# Reshaping a minibinder for an HTH asnC-type domain-containing protein

The target is an HTH asnC-type domain-containing protein from the Terrabacteria group.

Target sequence: MDELDHAILEVLQTDARLPNRAIASKVGSSEPTVRRRIERLVEDGLIKIVAVASPYALGYQVVAIIGMQIDRAYQRQIEQALCNLPNVHFVGLTLGSYDVVLEAWLRSTDELLDLLADHIAPLPGVQRVEPWQVLKLSKYNYDWGNQPSISNSHH

Starting binder: PFFGGPPTPEQQELADRLIRKMRERLQEMERALAAAPNGPDAEAIRQFHARLKIVYDDPRRNYGQ

The two are predicted to dock like this:
Amino acid sequence: MDELDHAILEVLQTDARLPNRAIASKVGSSEPTVRRRIERLVEDGLIKIVAVASPYALGYQVVAIIGMQIDRAYQRQIEQALCNLPNVHFVGLTLGSYDVVLEAWLRSTDELLDLLADHIAPLPGVQRVEPWQVLKLSKYNYDWGNQPSISNSHH
Amino acid sequence: PFFGGPPTPEQQELADRLIRKMRERLQEMERALAAAPNGPDAEAIRQFHARLKIVYDDPRRNYGQ
Repeated sequence: MDELDHAILEVLQTDARLPNRAIASKVGSSEPTVRRRIERLVEDGLIKIVAVASPYALGYQVVAIIGMQIDRAYQRQIEQALCNLPNVHFVGLTLGSYDVVLEAWLRSTDELLDLLADHIAPLPGVQRVEPWQVLKLSKYNYDWGNQPSISNSHH
Repeated sequence: PFFGGPPTPEQQELADRLIRKMRERLQEMERALAAAPNGPDAEAIRQFHARLKIVYDDPRRNYGQ
């Protein structure tokens, strides 16, 4: 990412709904240039422009954080399986007491328990599964769920 | 399951329900194997049972000190 890309990102963080013409005026560039830079940033996975809705607003009654301990020899297989689960919205590989932390949205506690017992715990290499039901979402935005991976592509 | 101290009653209840759900699944698979030990699904069921049993038997669970 160069200086123009950083300037565009700063404007988008203020208001992502600004038309490309307005962004171009603010960063001292042309509208076609800004459009191509934003498209590349999205295509390269450096940014994502989305609406963020509360899981509760979408009808999910249960938000769970799940910690896992795994045999690291199965790490890639487990990661792929978890990423394919439609009700799993975050999968992170971690250092510390857990090897994997994930977030899931469920319509009920029974659905959470079915997910854990039927689809997560029986994966090859899983050793421990520990659910934490979120009692209250006091803050929900991309600050914590947007942590850069080690494989950041701009380097 | 005790990040940052002893579990709340709600955390303990969730953990207990998970343990009961896993036990129910293990028992269902055991009954299915007893009914059809050489059925077309028997090997898949044995593998699922073995994997779930590893998590169910985890000695690091607080109740199983």

All structures and binding changes here are computed, not measured, and reflect how a structure prediction model rates each variant's interface.

## Step 1: Position 51

The starting binder is the first template. It receives tryptophan in place of Arg51, a second-helix residue that rests against the target's loop at Pro122 and Pro124. The change is predicted to diminish binding sharply. The model cannot place the variant reliably, perhaps because a broad, rigid ring fits this loop poorly. Arg51 stays.

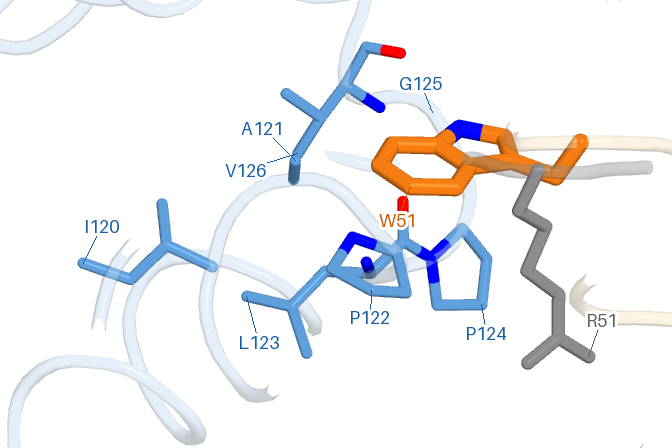
Tryptophan in place of binder Arg51, overlaid on the template's pose near target Pro122 and Pro124, with the old side chain gray, the new one orange and target residues blue. The close-ups each come from a single predicted structure, whose polar contacts are dashed; the text follows the consensus of the predictions, so the two can differ.

## Step 2: Position 54

Next comes tyrosine in place of Ile54, which only grazes the target's Val126 and Gln127 from the second helix. Predicted binding is reduced. The ring lies against Gln127, while binder Phe2 takes over from Phe3 at the target's Tyr98. These contacts offer no clear explanation, and the template keeps isoleucine.

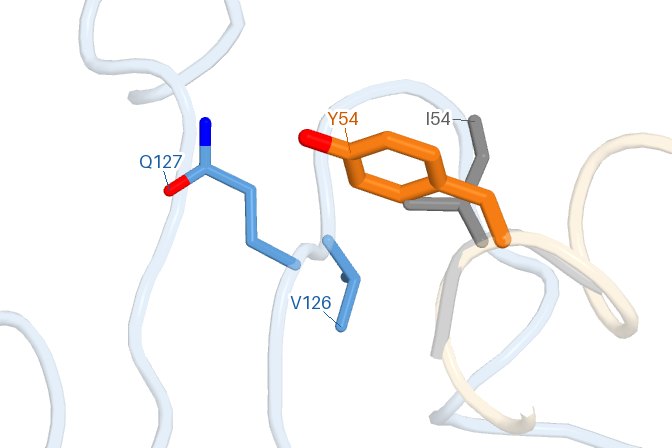
Tyrosine in place of binder Ile54, beside target Val126 and Gln127.

## Step 3: Position 14

In the first helix, Leu14 nestles against the target's Leu112 and Pro131. With alanine in its place, the variant ranks far lower. No dependable binding arrangement emerges, probably because a methyl group leaves this hydrophobic patch underfilled. The change is dropped.

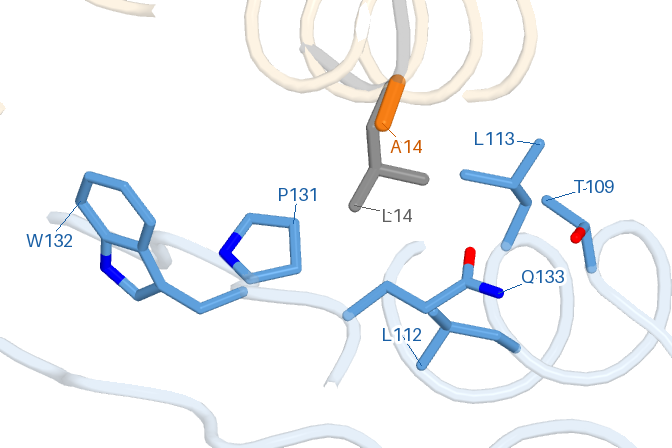
Alanine in place of binder Leu14, overlaid on the template's pose near target Leu112 and Pro131.

## Step 4: Position 14

This step puts methionine in place of Leu14, facing the same target residues, Leu112 and Pro131. It is predicted to be strongly deleterious, and the binder's placement is again uncertain. Methionine is hydrophobic and similar in size but unbranched and more flexible, so the site seems to depend on shape too. Leucine remains.

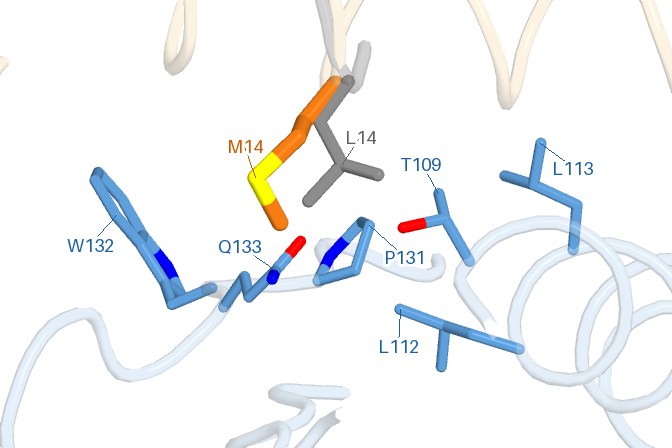
Methionine in place of binder Leu14, overlaid on the template's pose near target Leu112 and Pro131.

## Step 5: Positions 17 and 48

The variant has glutamine in place of Arg17 and tyrosine in place of Phe48. From the first helix, Arg17 touches the target's Thr109 and Leu113 and forms a salt bridge with Asp110; from the second, Phe48 meets Pro122. Together the changes are predicted to diminish binding.

Gln17 makes no lasting contact. Tyr48 leaves the proline for the target's Asp114, Ala117 and Asp118, hydrogen bonding to Asp114. Either the lost charge or the relocated ring could be responsible, and neither change is kept.

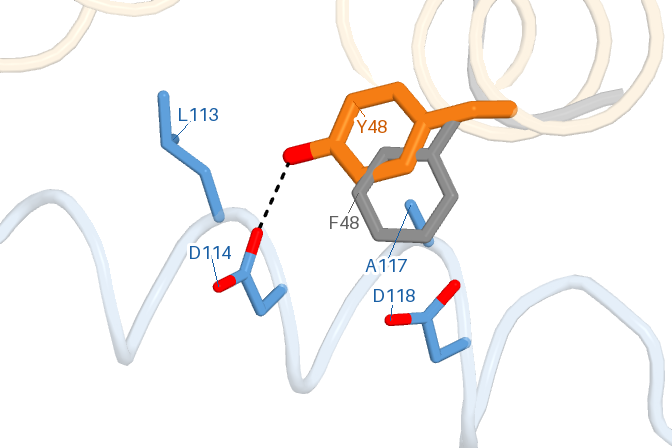
Tyrosine in place of binder Phe48, with the template overlaid on the new pose near target Asp114, Ala117 and Asp118.

## Step 6: Position 59

Here the binder gets asparagine in place of Pro59, a second-helix residue with no consistent hold on the target. Predicted binding is improved, and this variant becomes the template.

Asn59 hydrogen bonds to the backbone of Val129 in a target strand, which proline's side chain cannot do. Binder Phe2 and Tyr63 also reach the target's Glu130, although Arg60 loses its bond to Gln69. A short amide suits exposed backbone groups, and removing proline may also let the helix settle differently.

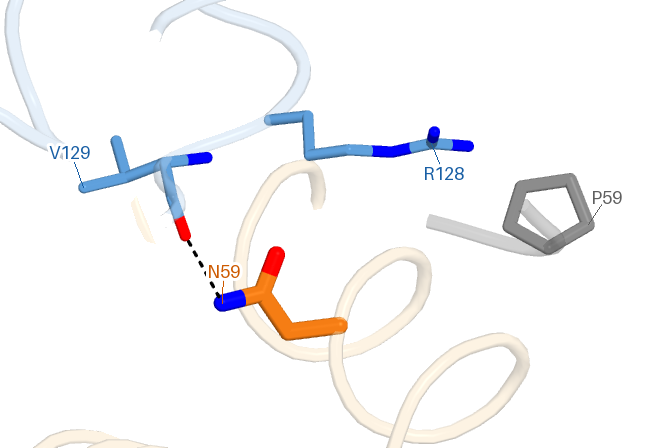
Asparagine in place of binder Pro59, with the earlier template overlaid on the new pose near target Arg128 and Val129.

## Step 7: Positions 11 and 25

The first helix takes phenylalanine in place of Gln11, which now just brushes the target's Trp132, and lysine in place of Arg25, which forms salt bridges with Asp114 and Asp118. The pair ranks lower and is set aside.

Phe11 lies against the target's Glu130 and Trp132, while binder Phe2 loses Glu130. Lys25 holds Asp118 but not Asp114. Arginine's wider charged group may span the aspartates better, though Phe11 could also account for the decline.

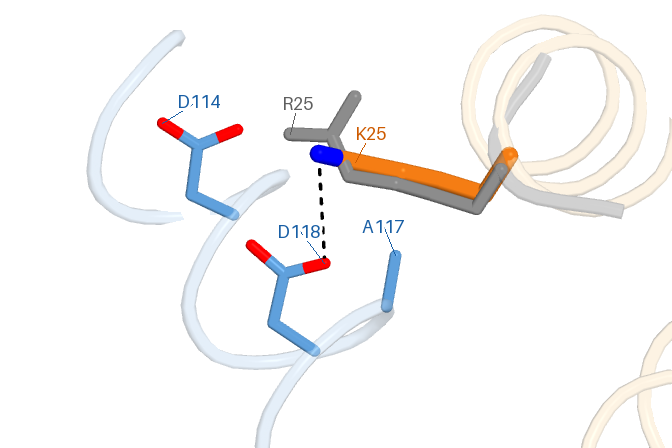
Lysine in place of binder Arg25, near target Asp114 and Asp118.

## Step 8: Positions 2 and 51

This step combines leucine in place of Phe2 with histidine in place of Arg51. Phe2, in the binder's opening loop, touches the target's Glu130, Pro131 and Trp132. Arg51 lies along Pro122 and Pro124, now with a hydrogen bond to the Pro122 backbone. Predicted binding is essentially unchanged, so the template stands.

Leu2 has no regular partner, and His51 retains the proline contacts without the bond. Unless the changes offset each other, neither original side chain appears essential.

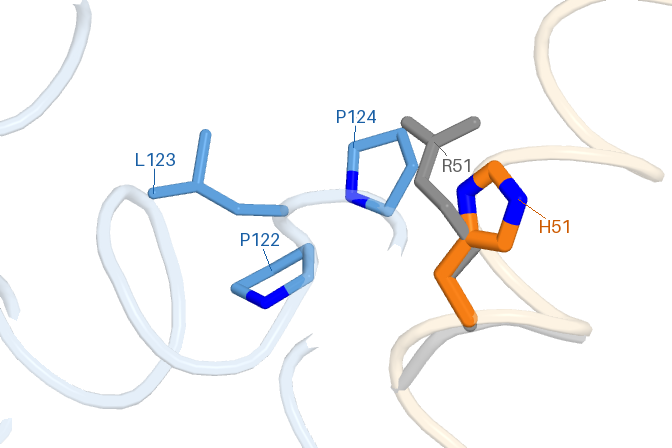
Histidine in place of binder Arg51, beside target Pro122 and Pro124.

## Step 9: Positions 21 and 25

Now tyrosine goes in place of Lys21, and lysine in place of Arg25. Lys21, in the first helix, crosses the target's Leu113 and Ala117 and pairs with Asp114, while Arg25 bridges Asp114 and Asp118. The combination is predicted to be deleterious.

Tyr21 keeps the nonpolar contacts and hydrogen bonds to Asp114, but Lys25 pairs only with Asp118. Neither offers Asp114 a salt bridge, a plausible cost on this acidic helix. Both changes are discarded.

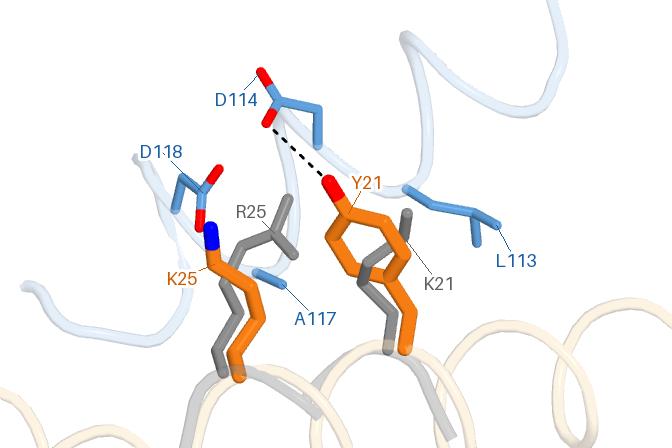
Tyrosine in place of binder Lys21 and lysine in place of Arg25, facing target Leu113, Asp114, Ala117 and Asp118.

## Step 10: Positions 21 and 47

The binder receives arginine in place of Lys21, whose target partners are Leu113, Asp114 and Ala117, and glutamate in place of Gln47, a second-helix residue that does not engage the target. These changes are predicted to boost binding, and both enter the template.

Arg21 preserves lysine's contacts and adds a salt bridge and a backbone hydrogen bond with the target's Asp110. Glu47 remains uninvolved. Arginine's reach is the likelier explanation, but neither change is tested alone.

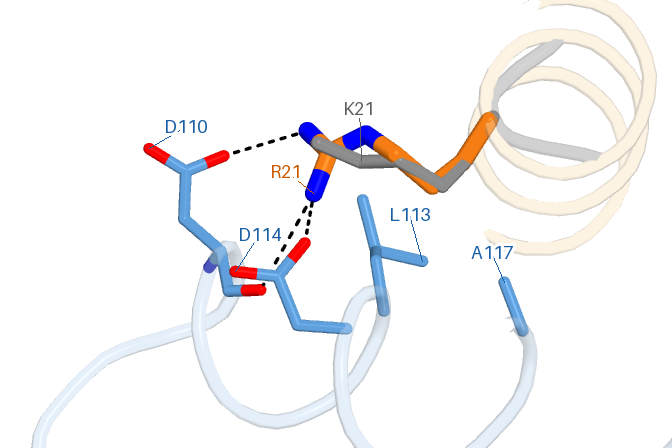
Arginine in place of binder Lys21, near target Asp110, Leu113, Asp114 and Ala117.

## Step 11: Positions 14 and 62

This variant carries tyrosine in place of Leu14, currently against the target's Pro131, and arginine in place of Asn62, which touches Arg128 from the second helix. Predicted binding is greatly reduced, and the template stays.

Tyr14 shifts to the target's Thr109, Leu112 and Gln133, hydrogen bonding to the last. Arg62 gains a salt bridge with Glu130 but sits near the like charge of Arg128. Losing the Pro131 contact, charge repulsion, or both may outweigh the new bonds.

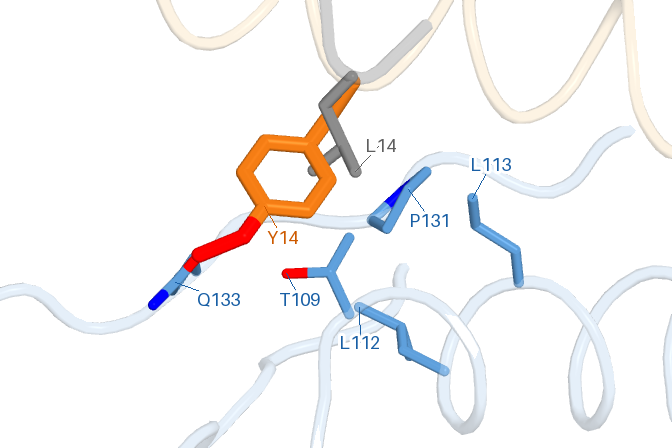
Tyrosine in place of binder Leu14, among target Thr109, Leu112, Pro131 and Gln133.

## Step 12: Position 59

Binder Asn59 bonds to the backbone of the target's Val129. Tyrosine in its place ranks much lower and is not adopted.

Tyr59 also bonds to that backbone and leans on Val129, yet binder Leu18, Val55 and Tyr63 lose contact with the target's Pro131, Gln127 and Arg128, respectively. The bulky ring may satisfy its own partner while pushing its neighbors away.

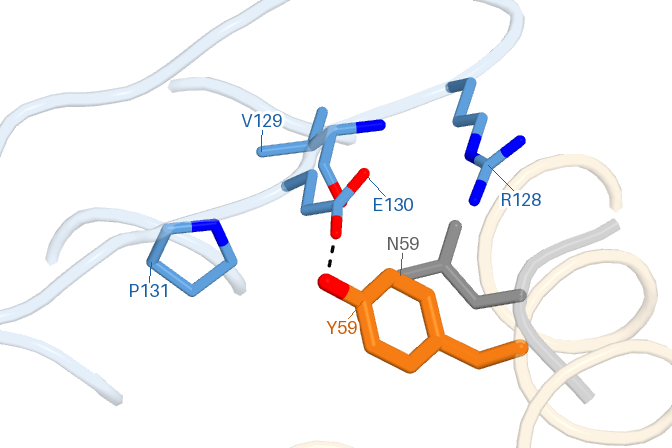
Tyrosine in place of binder Asn59, along target Arg128 to Pro131.

## Step 13: Positions 51 and 58

The second helix takes asparagine in place of both Arg51 and Asp58. Arg51 contacts the target's Pro122 and Pro124 and bonds to the Pro122 backbone, while Asp58 forms a salt bridge with Arg128. The pair is predicted to be beneficial and is carried forward.

Asn51 reproduces arginine's contacts with a shorter side chain. Asn58 trades the salt bridge for a hydrogen bond to the target's Gln127 backbone. Binder Phe3 regains Tyr98, Ile54 meets Gln127 and Tyr63 bonds to Arg128, though Val55 loses Val129. Compact amides may seat the helix better, but their individual contributions are unresolved.

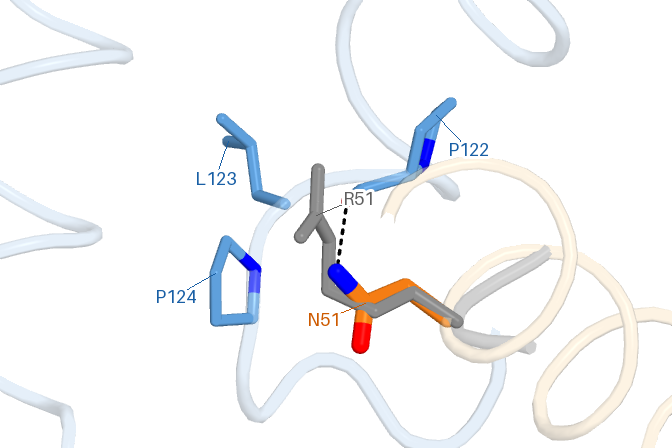
Asparagine in place of binder Arg51, beside target Pro122 and Pro124.

## Step 14: Position 17

This step puts glutamate in place of Arg17, which touches the target's Thr109 and Leu113 and pairs with Asp110. The change is predicted to diminish binding.

Glu17 retains only Leu113, and farther away, binder Asn62 and Tyr63 lose their hydrogen bonds to the target's Arg128. As with glutamine in step 5, the Asp110 salt bridge disappears, suggesting that positive charge matters here. Arginine is retained.

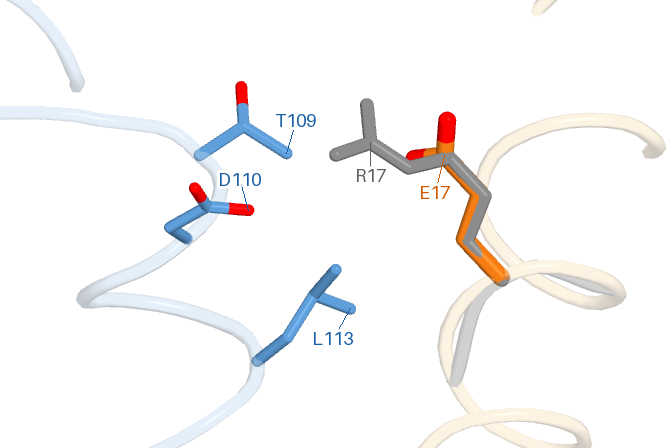
Glutamate in place of binder Arg17, near target Thr109, Asp110 and Leu113.

## Step 15: Position 51

Next is lysine in place of Asn51, which touches the target's Pro122 and Pro124 and bonds to the Pro122 backbone. The variant ranks lower, so asparagine stays.

Lys51 reaches both prolines but lacks the hydrogen bond. That loss may contribute, although the histidine variant in step 8 also lacked it without an evident penalty, so the contacts are only a partial explanation.

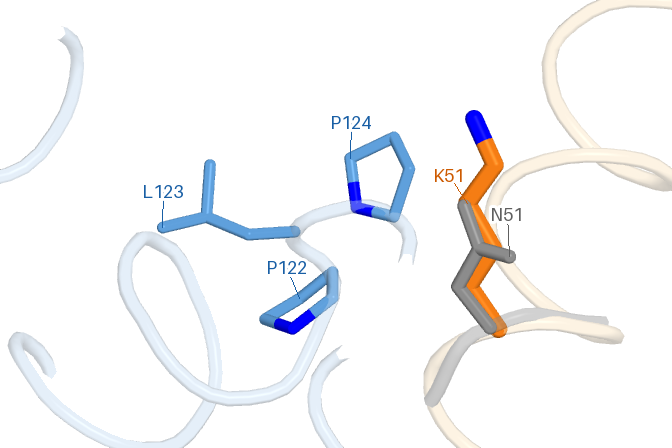
Lysine in place of binder Asn51, beside target Pro122 and Pro124.

## Step 16: Positions 14 and 59

The binder gets isoleucine in place of Leu14, which rests on the target's Pro131, and arginine in place of Asn59, which bonds to the Val129 backbone. The pair is predicted to be highly deleterious and is not kept.

Ile14 touches the target's Gln133 instead of Pro131. Arg59 keeps the backbone bond and adds a salt bridge with Glu130, but binder Phe3 loses Tyr98, Met22 loses Ala117, and Arg21 loses its bond to the Asp110 backbone. Altered branching at position 14 or added bulk at 59 could each disturb the fit.

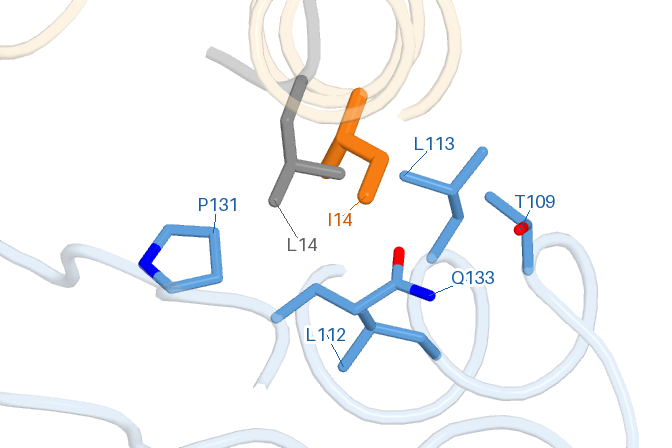
Isoleucine in place of binder Leu14, near target Pro131 and Gln133.

## What the predictions favor

The best design is the template from step 13, which has gained Arg21, Glu47, Asn51, Asn58 and Asn59. It ranks far higher than the starting binder, and its interface is predicted with confidence.

Final binder: PFFGGPPTPEQQELADRLIRRMRERLQEMERALAAAPNGPDAEAIREFHANLKIVYDNNRRNYGQ

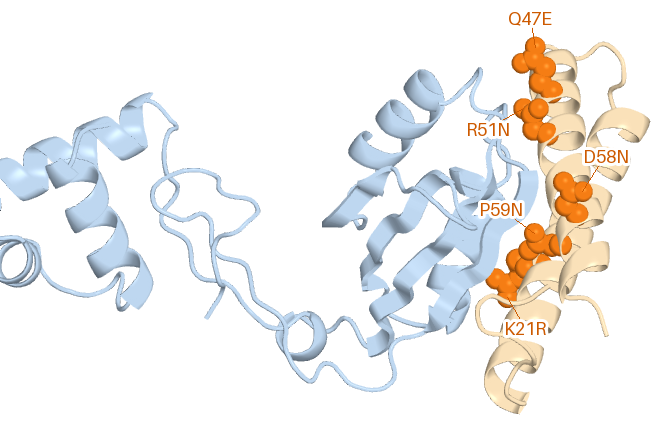
The final complex, with the target pale blue, the binder pale orange and side chains that differ from the start as orange spheres.

Against the target's acidic helix, the predictions favor arginines at binder positions 17, 21 and 25, pairing with Asp110, Asp114 and Asp118. The evidence is most direct at 17, since the others change only in combinations. They also favor leucine at 14, against the target's Pro131, where every variant with a replacement ranks far lower. Binder Leu18, Met22, Phe48, Leu52 and Val55 supply further nonpolar contact, though none is tested alone.

Along the target's loop and strand, the predictions favor asparagines at binder positions 51, 58 and 59, bonding to the backbones of Pro122, Gln127 and Val129. They disfavor tryptophan or lysine at 51, tyrosine at 54 or 59, and negative charge at 17. A new contact appears to be worth little if it costs the surrounding residues theirs.